User: What surface does this nanobody cover on its target, the DUF3892 domain-containing protein from Lentilactobacillus hilgardii?

Target: MEYQIIAIHLNQRSKSKKITKVRLSNGEVQTAFLIAANLMNHDKYYYVIHDAASTKFPIKCDYTIYGTPFIKTVARDTNSKDDLLKLPKF

Starting nanobody: QVQLQESGGGLVQAGGSLRLSCTYSGQTSSILTVGWFRQAPGKERETVATIVLRLGSTQYADAVKGRFTISRDNAKDTVYLEMNSLKPEDTAVYYCASLSRLSDGSYTFNWGQGTQVTVSS

This is the structural model for those sequences.
């Protein structure tokens, strides 16, 4: 399956602004835990940005030292690192 | 390397309670996080609750907050899901899953086979 992320939820307890949930274009809300499992099962997740709406930007999952999963963009260059964080918050 | 076995599912009347158990075996020291998930017919699998084993920190889906409790018993290598005030909408197959960090630094998930919970009106 291929999923579009349209909004993000940040962990209120983290200074590093970790993304722990997302809203998909189909209305579903998924946790980073489920997304990490789905990525390992070869599902795809992407987002788009306002000035490049035809371009799909990939995401990946990472983990804290305690095993809490969170979502981050796949960095293409230094200018793209924050683009996922610019999505609407919920 | 990690095996998960769910138990405790069954048929219960609305307003009732069940406790699900997820017992893990194998390389259990590698387990970082355990979660309960559910899938109703015709729906995508969704997160119910998660627990980070070392910290004890928990997260819940909005639909189950205040009704369900995830907990761990370290002595039994078991995670529980206590489900109270059950509704017909809670009817689903419930799965447990674990996130493990392997010795090479990679991460893997292990899934149980699932246990049916049916809530009748």
């Amino acid at each position: 399956m291929e999923y579009q992320i349209i909004a993000i939820h940040l962990n209120q307890r983290s200074k590093s602004k970790k993304i722990t949930k997302v809203r998909l274009s189909n209305g579903e809300v998924q946790t980073a835990f489920l997304i990490a499992a789905n990525l390992m099962n070869h599902d795809k997740y992407y987002y788009v940005i306002h000035d490049a709406a035809s371009t799909k930007f990939p995401i990946k999952c990472d983990y804290t030292i305690y095993g809490t999963p969170f979502i981050k963009t796949v960095a293409r260059d230094t200018n793209s690192k924050d683009d996922l964080l610019k999505l609407p918050k919920f | 390397q990690v095996q998960l076995q769910e138990s405790g599912g069954g048929l219960v009347q609305a307003g009732g309670s069940l406790r699900l158990s997820c017992t893990y075996s194998g390389q259990t020291s590698s387990i970082l996080t355990v979660g309960w998930f559910r899938q109703a017919p015709g729906k995508e699998r969704e997160t119910v609750a998660t627990i980070v084993l070392r910290l004890g920190s928990t997260q819940y889906a909005d639909a189950v907050k205040g009704r369900f409790t995830i907990s761990r018993d370290n002595a039994k290598d078991t995670v529980y899901l206590e489900m109270n005030s059950l509704k017909p909408e809670d009817t689903a197959v419930y799965y447990c899953a674990s996130l493990s960090r392997l010795s090479d630094g990679s991460y893997t998930f292990n899934w149980g086979q699932g246990t049916q919970v049916t809530v009748s009106s």

Reply: It covers a largely hydrophobic helix face, made of target F33, L34, A36, A37 and M40, and a neighboring turn around Y63, Y66 and G67. All structures and outcomes here are computed, not measured. Numbering is sequential along each chain and follows no antibody scheme.

Binder F109 in CDR3 and F37 in the framework lie against the helix. Binder L99 and Y107 meet target Y63, while V52, R54 and L55 in CDR2 gather around target Y66.

User: With the starting design as the incumbent, how does Y107R/T108N fare?

Reply: It ranks worse. In the incumbent's CDR3, Y107 rests against target Y63 and T108 grazes target M40. The mutant has no reliable pose, so a cost from trading an aromatic ring for a charge is only an inference.

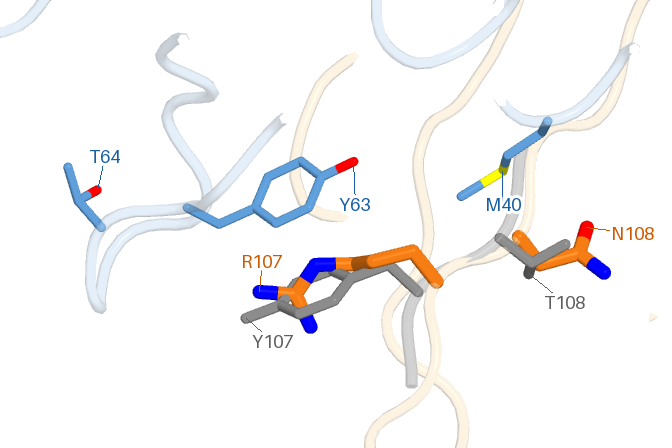
Y107R/T108N near target M40, Y63 and T64, with old side chains gray, new ones orange and target residues blue. Dashes in these pictures mark polar contacts in a single prediction; the text counts only contacts that most of the models share.

User: What about L99I/R101F?

Reply: The pair is predicted to be about neutral, so the incumbent stays. Isoleucine at CDR3 position 99 keeps target F33 and Y63 and exchanges G67 for P69, while binder A97 gains contact with F33. R101 only brushes target I65 and phenylalanine finds no lasting partner, which suggests little is at stake there in this design.

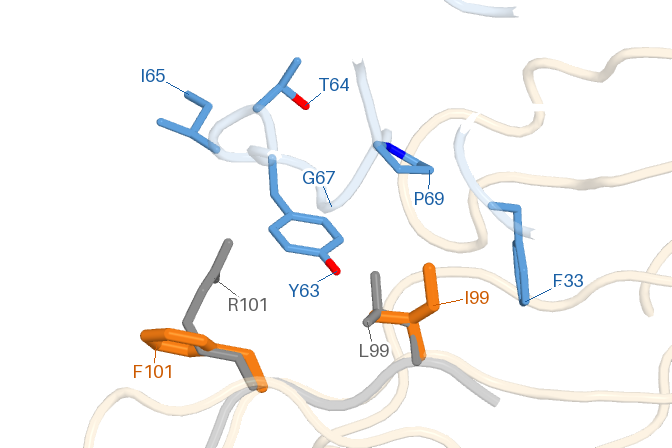
L99I/R101F beside target F33, Y63, I65, G67 and P69.

User: And L55F/F109L?

Reply: This mutant comes out behind in the prediction. Binder residue 55 meets target Y66 either way. Leucine at 109 retains target F33, A37 and M40 but loses A36, though binder A97 picks up F33. The smaller side chain may cover the helix less fully, but either edit could be responsible.

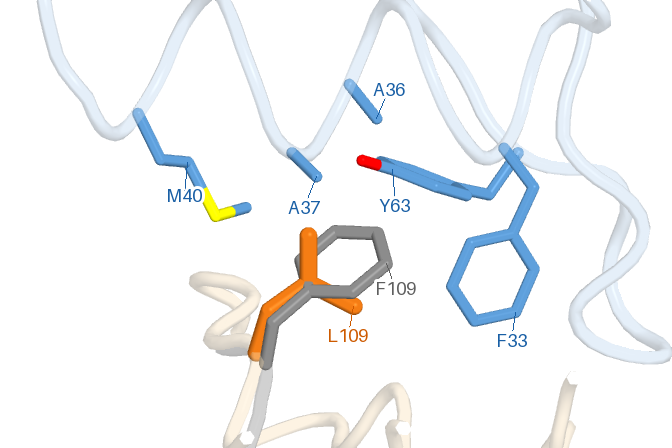
F109L against target F33, A36, A37 and M40.

User: What does T33Q/S106R do?

Reply: It is predicted to bind better and becomes the incumbent. In CDR1, T33 hydrogen-bonds to the backbone of target G67; the longer glutamine bonds to T68 instead and still touches target F33. Binder L32 loses G67, and V52 and R54 lose Y66. Residue 106 in CDR3 has no stable contact before or after, so the new bond is a plausible explanation, although the edits are not separated.

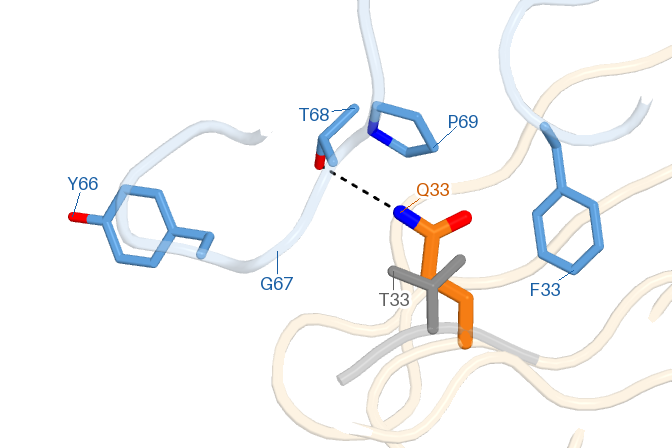
T33Q among target F33, Y66, G67 and T68.

User: On that background, how is Y107G/F109L?

Reply: It is computed to be strongly unfavorable. The edits remove the CDR3 rings that meet target Y63 and the helix, and the mutant cannot be placed with confidence. Losing so much hydrophobic surface at once is a likely cause.

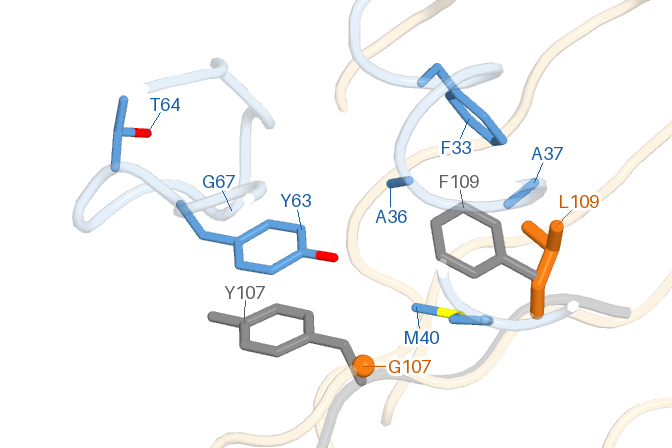
Y107G/F109L with target F33, A36, A37, M40 and Y63.

User: And Y107S/F109I at the same positions?

Reply: That ranks worse than the incumbent. Serine still touches target Y63, isoleucine reaches the same helix residues as phenylalanine, and binder L32 and A97 gain contacts. The contacts alone do not explain the drop.

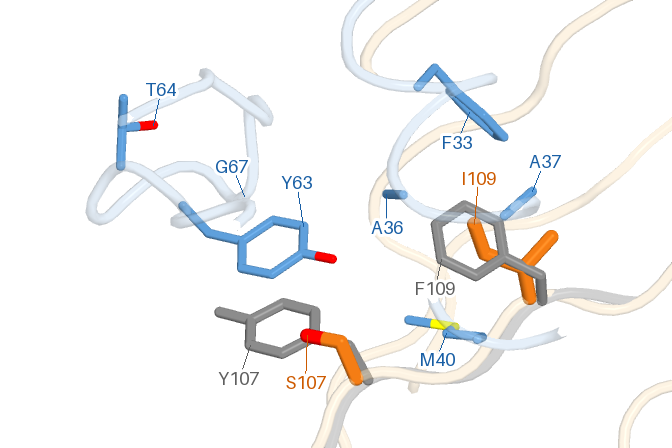
Y107S/F109I with target F33, A36, A37, M40 and Y63.

User: How does A97Y/F109W compare?

Reply: It falls far behind in the prediction. Binder A97 in CDR3 lies just within reach of target F33, and F109 already sits against the helix. Enlarging both may overcrowd that face, but there is no dependable pose to confirm it.

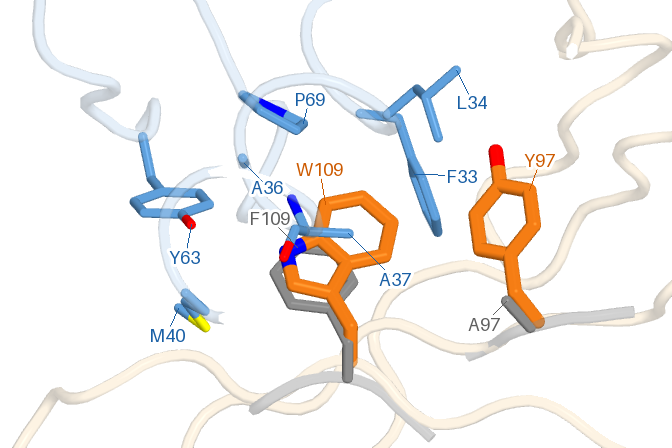
A97Y/F109W laid onto the earlier design's pose, near target F33, L34, A37 and M40.

User: What happens with G35L/Y107Q?

Reply: The mutant is predicted to bind worse. G35 in CDR1 scarcely meets target F33, whereas leucine reaches A37 and M40 in a shifted pose. Q107 keeps target Y63 and adds a hydrogen bond to D62. However, binder Q33 and F37 both leave target F33, and the bond to T68 disappears. The new contacts seem not to repay the displaced ones.

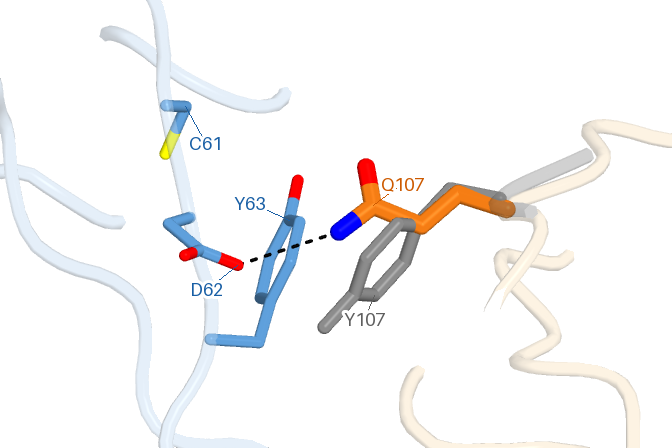
Y107Q near target C61, D62 and Y63, with the old binder laid onto the new pose.

User: What about L32D/F109M?

Reply: It is predicted to be highly deleterious. L32 in CDR1 lightly touches target Y66 and G67, so aspartate puts a charge by that turn, while methionine replaces the ring on the helix with a flexible chain. Either could hurt, and the mutant's placement is too uncertain to say which.

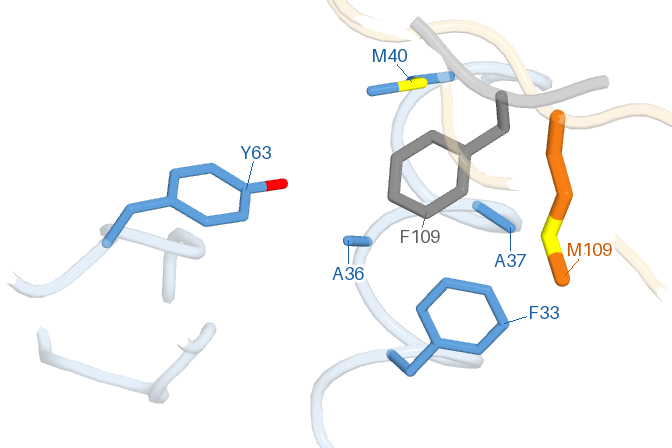
F109M facing target F33, A36, A37 and M40.

User: And L55W/F109W?

Reply: This ranks far worse. Tryptophans replace the leucine on target Y66 and the phenylalanine on the helix, and no convincing pose emerges. Both mutants containing F109W fare badly, hinting that the larger ring fits poorly, though each carries another edit.

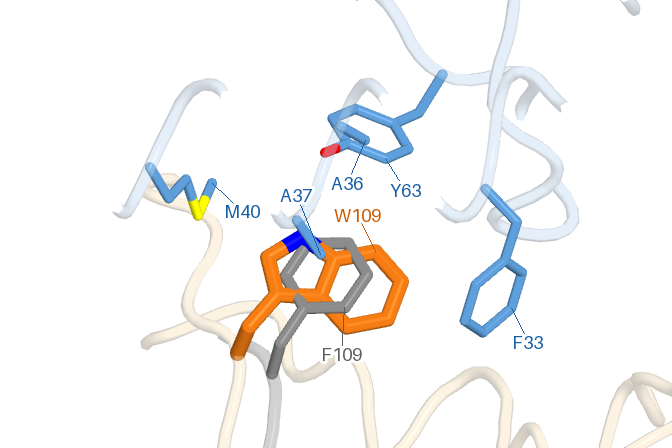
F109W facing target F33, A36, A37 and M40.

User: How does L55F/S98W do?

Reply: It is computed to be unfavorable. F55 stays on target Y66, and binder R54 returns there. In CDR3, S98 skims target F33, but tryptophan makes no persistent contact. Binder Q33 also loses its hydrogen bond to target T68, so the added bulk may disturb the interface indirectly.

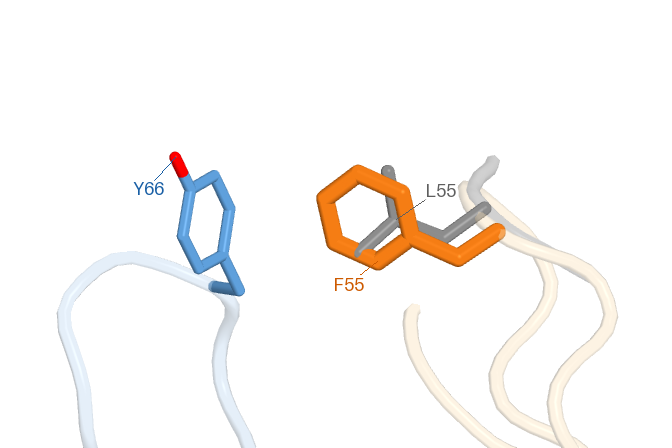
L55F beside target Y66.

User: What is the outcome for Q33D/G35W?

Reply: Predicted binding is much worse. Binder Q33 touches target F33 and bonds to T68, and G35 sits at the edge of F33. A shorter, charged aspartate may miss that bond, and tryptophan may not fit where glycine does. With no trustworthy pose, both ideas remain guesses.

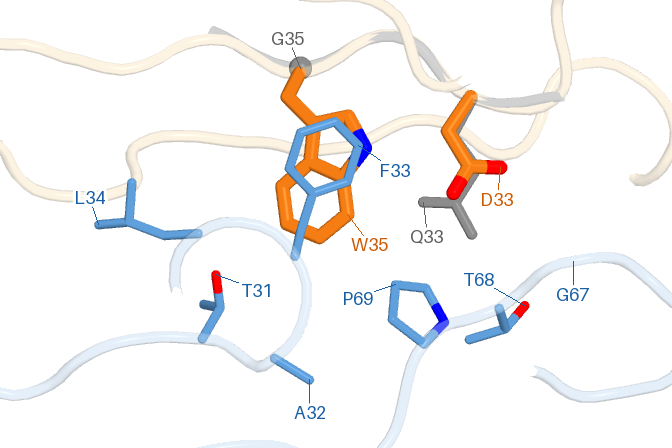
Q33D/G35W laid onto the earlier design's pose, near target F33, L34 and T68.

User: And L99V/Y107K?

Reply: It comes out behind in the prediction. In the incumbent, L99 spans target F33, Y63 and P69; the shorter valine keeps only F33. Lysine still lies against Y63, but binder Q33 loses its bond to T68, and binder E44 sits near the likewise negative target E28. These changes may outweigh the contacts that binder L32 and R54 regain.

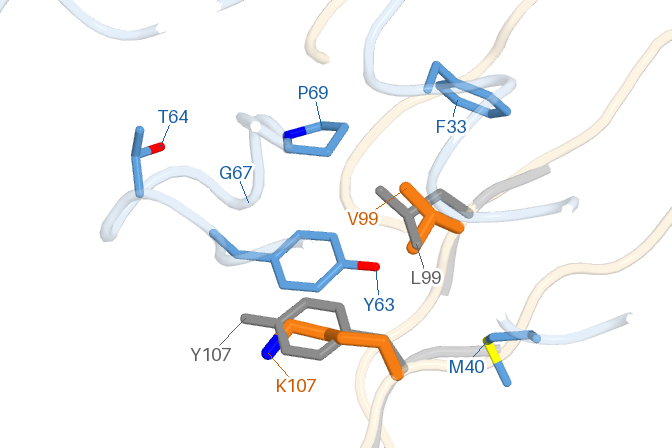
L99V/Y107K with target F33, Y63, G67 and P69.

User: What about L99N/Y107M?

Reply: This mutant ranks far better and becomes the incumbent, keeping T33Q/S106R. Asparagine gives up target Y63 and P69, holds on to F33 and hydrogen-bonds to the backbone of G67. Methionine maintains the contact with Y63. Binder L32 now settles against target Y66 and G67, and Q33 shifts its packing from F33 to G67.

Glycine leaves its backbone accessible, so an amide may suit this spot better than a purely hydrophobic side chain. Neither edit appears alone, however, so the gain belongs to the pair.

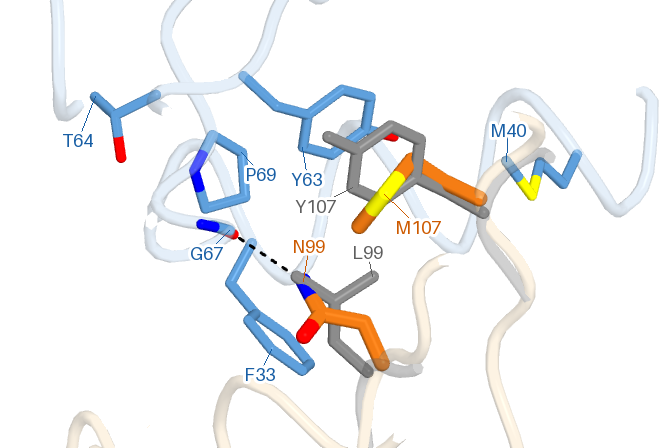
L99N/Y107M with target F33, Y63, G67 and P69.

User: From there, how does L32Q/S98P fare?

Reply: It is predicted to be strongly deleterious. The nanobody adopts a different pose, with residue 32 leaving target Y66 and G67 for Y63, and residue 98 grazing M40 in place of F33. Proline may reshape CDR3, or glutamine may be a poor substitute for leucine against the turn.

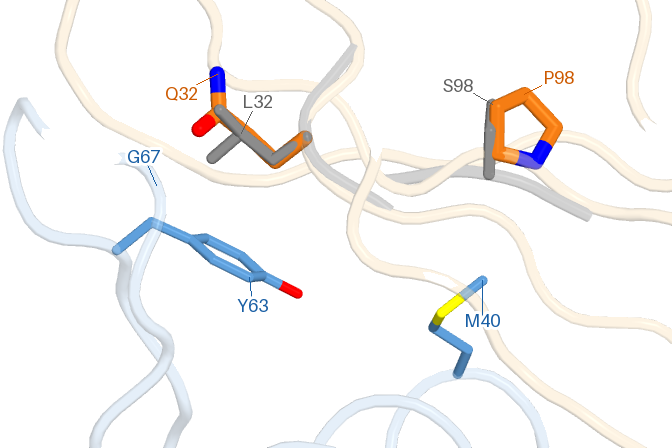
L32Q/S98P near target M40, Y63 and G67, with the old binder laid onto the new pose.

User: And L55S/R101K?

Reply: It is predicted to bind far worse. In this incumbent, R101 hydrogen-bonds to the backbone of target T64 and I65. Lysine keeps the charge but holds no steady contact, suggesting that arginine's branched hydrogen-bonding group matters here. Serine at 55 also lets go of target Y66, as does binder R54, so both edits may contribute.

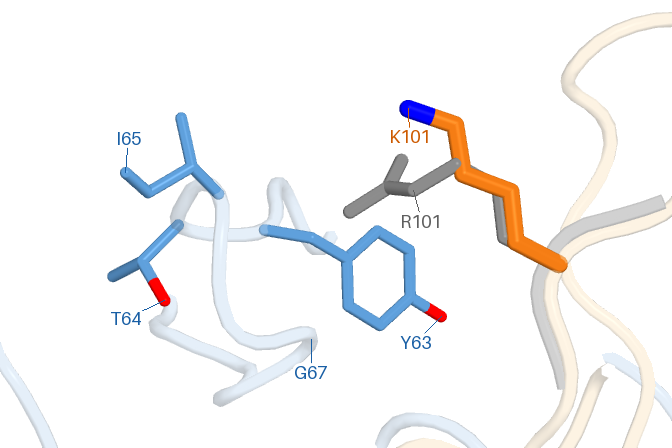
R101K alongside target Y63, T64, I65 and G67.

User: What does Q33R/R101W do?

Reply: The prediction puts it far behind. Arginine at 33 preserves the hydrogen bond to target T68 and touches F33 in place of G67. Tryptophan at 101 leans on target Y63 without the backbone bonds to T64 and I65, and binder R54 loses Y66. Those missing bonds are a plausible cost. The neutral mutant containing R101F fits this reading, because the starting design has no such bonds to lose.

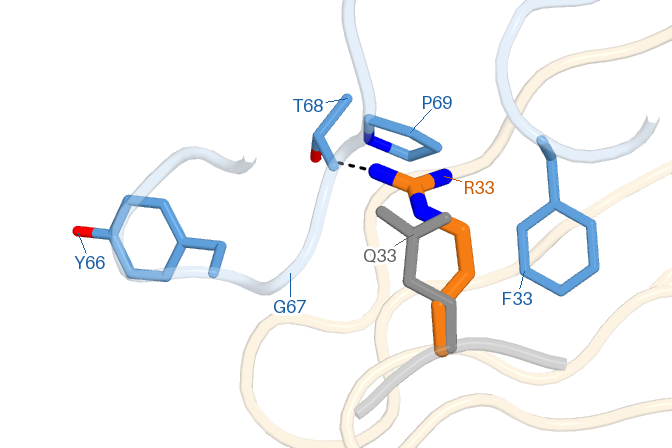
Q33R among target F33, Y66, G67 and T68.

User: How about V52I/L55P?

Reply: It ranks worse, and the incumbent stays. Isoleucine at 52 moves from target Y66 to F33 and P69, proline at 55 hardly reaches Y66, and binder R54 loses it too. CDR2 thus largely releases that tyrosine, which probably explains the decline.

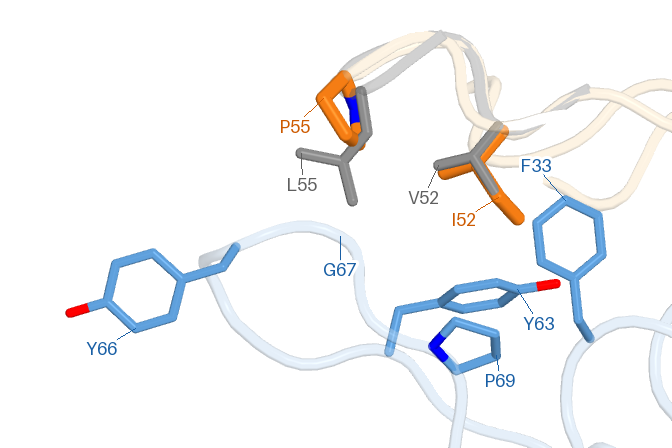
V52I/L55P near target F33, Y66 and P69, with the old binder laid onto the new pose.

User: Which design is best overall, and what does this target want from a binder?

Reply: The best carries T33Q/L99N/S106R/Y107M and is predicted to bind far better than the start, with a confidently modelled interface.

Final nanobody: QVQLQESGGGLVQAGGSLRLSCTYSGQTSSILQVGWFRQAPGKERETVATIVLRLGSTQYADAVKGRFTISRDNAKDTVYLEMNSLKPEDTAVYYCASNSRLSDGRMTFNWGQGTQVTVSS

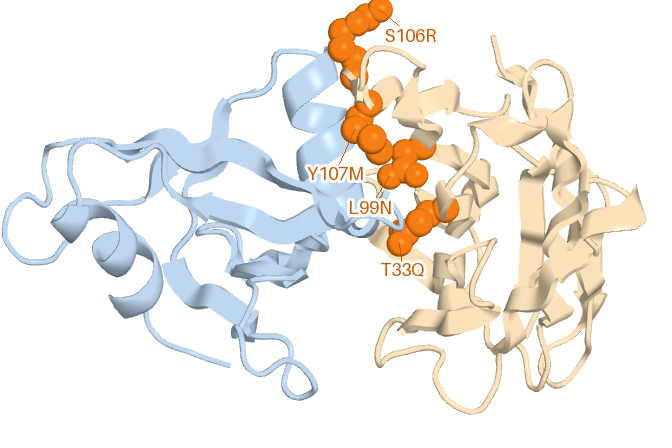
The whole final complex, with the target pale blue, the binder pale orange and side chains that differ from the start as orange spheres.

On the target helix, the predictions favor aromatic cover: binder F109 over F33, A36, A37 and M40, with framework F37 and W111 around L34. Nearby, binder T47 and E44 hydrogen-bond to target T31 and Y3, respectively.

Along the turn, they favor hydrogen bonds from binder Q33 to T68, N99 to the G67 backbone, and R101 to the backbone of T64 and I65. The target's tyrosines there take mostly nonpolar packing, with binder M107 on Y63, and L32, V52, L55 and R54 around Y66.

They disfavor mutants that replace binder F109 or L55, add bulk at 35, 97 or 98, put polar residues at 32 or proline at 98, or make 107 tiny, charged or strongly polar. All of these come from paired edits, so each single-position lesson is tentative. Overall, the predictions favor keeping the hydrophobic fit on the helix while supplying hydrogen-bond partners to the turn.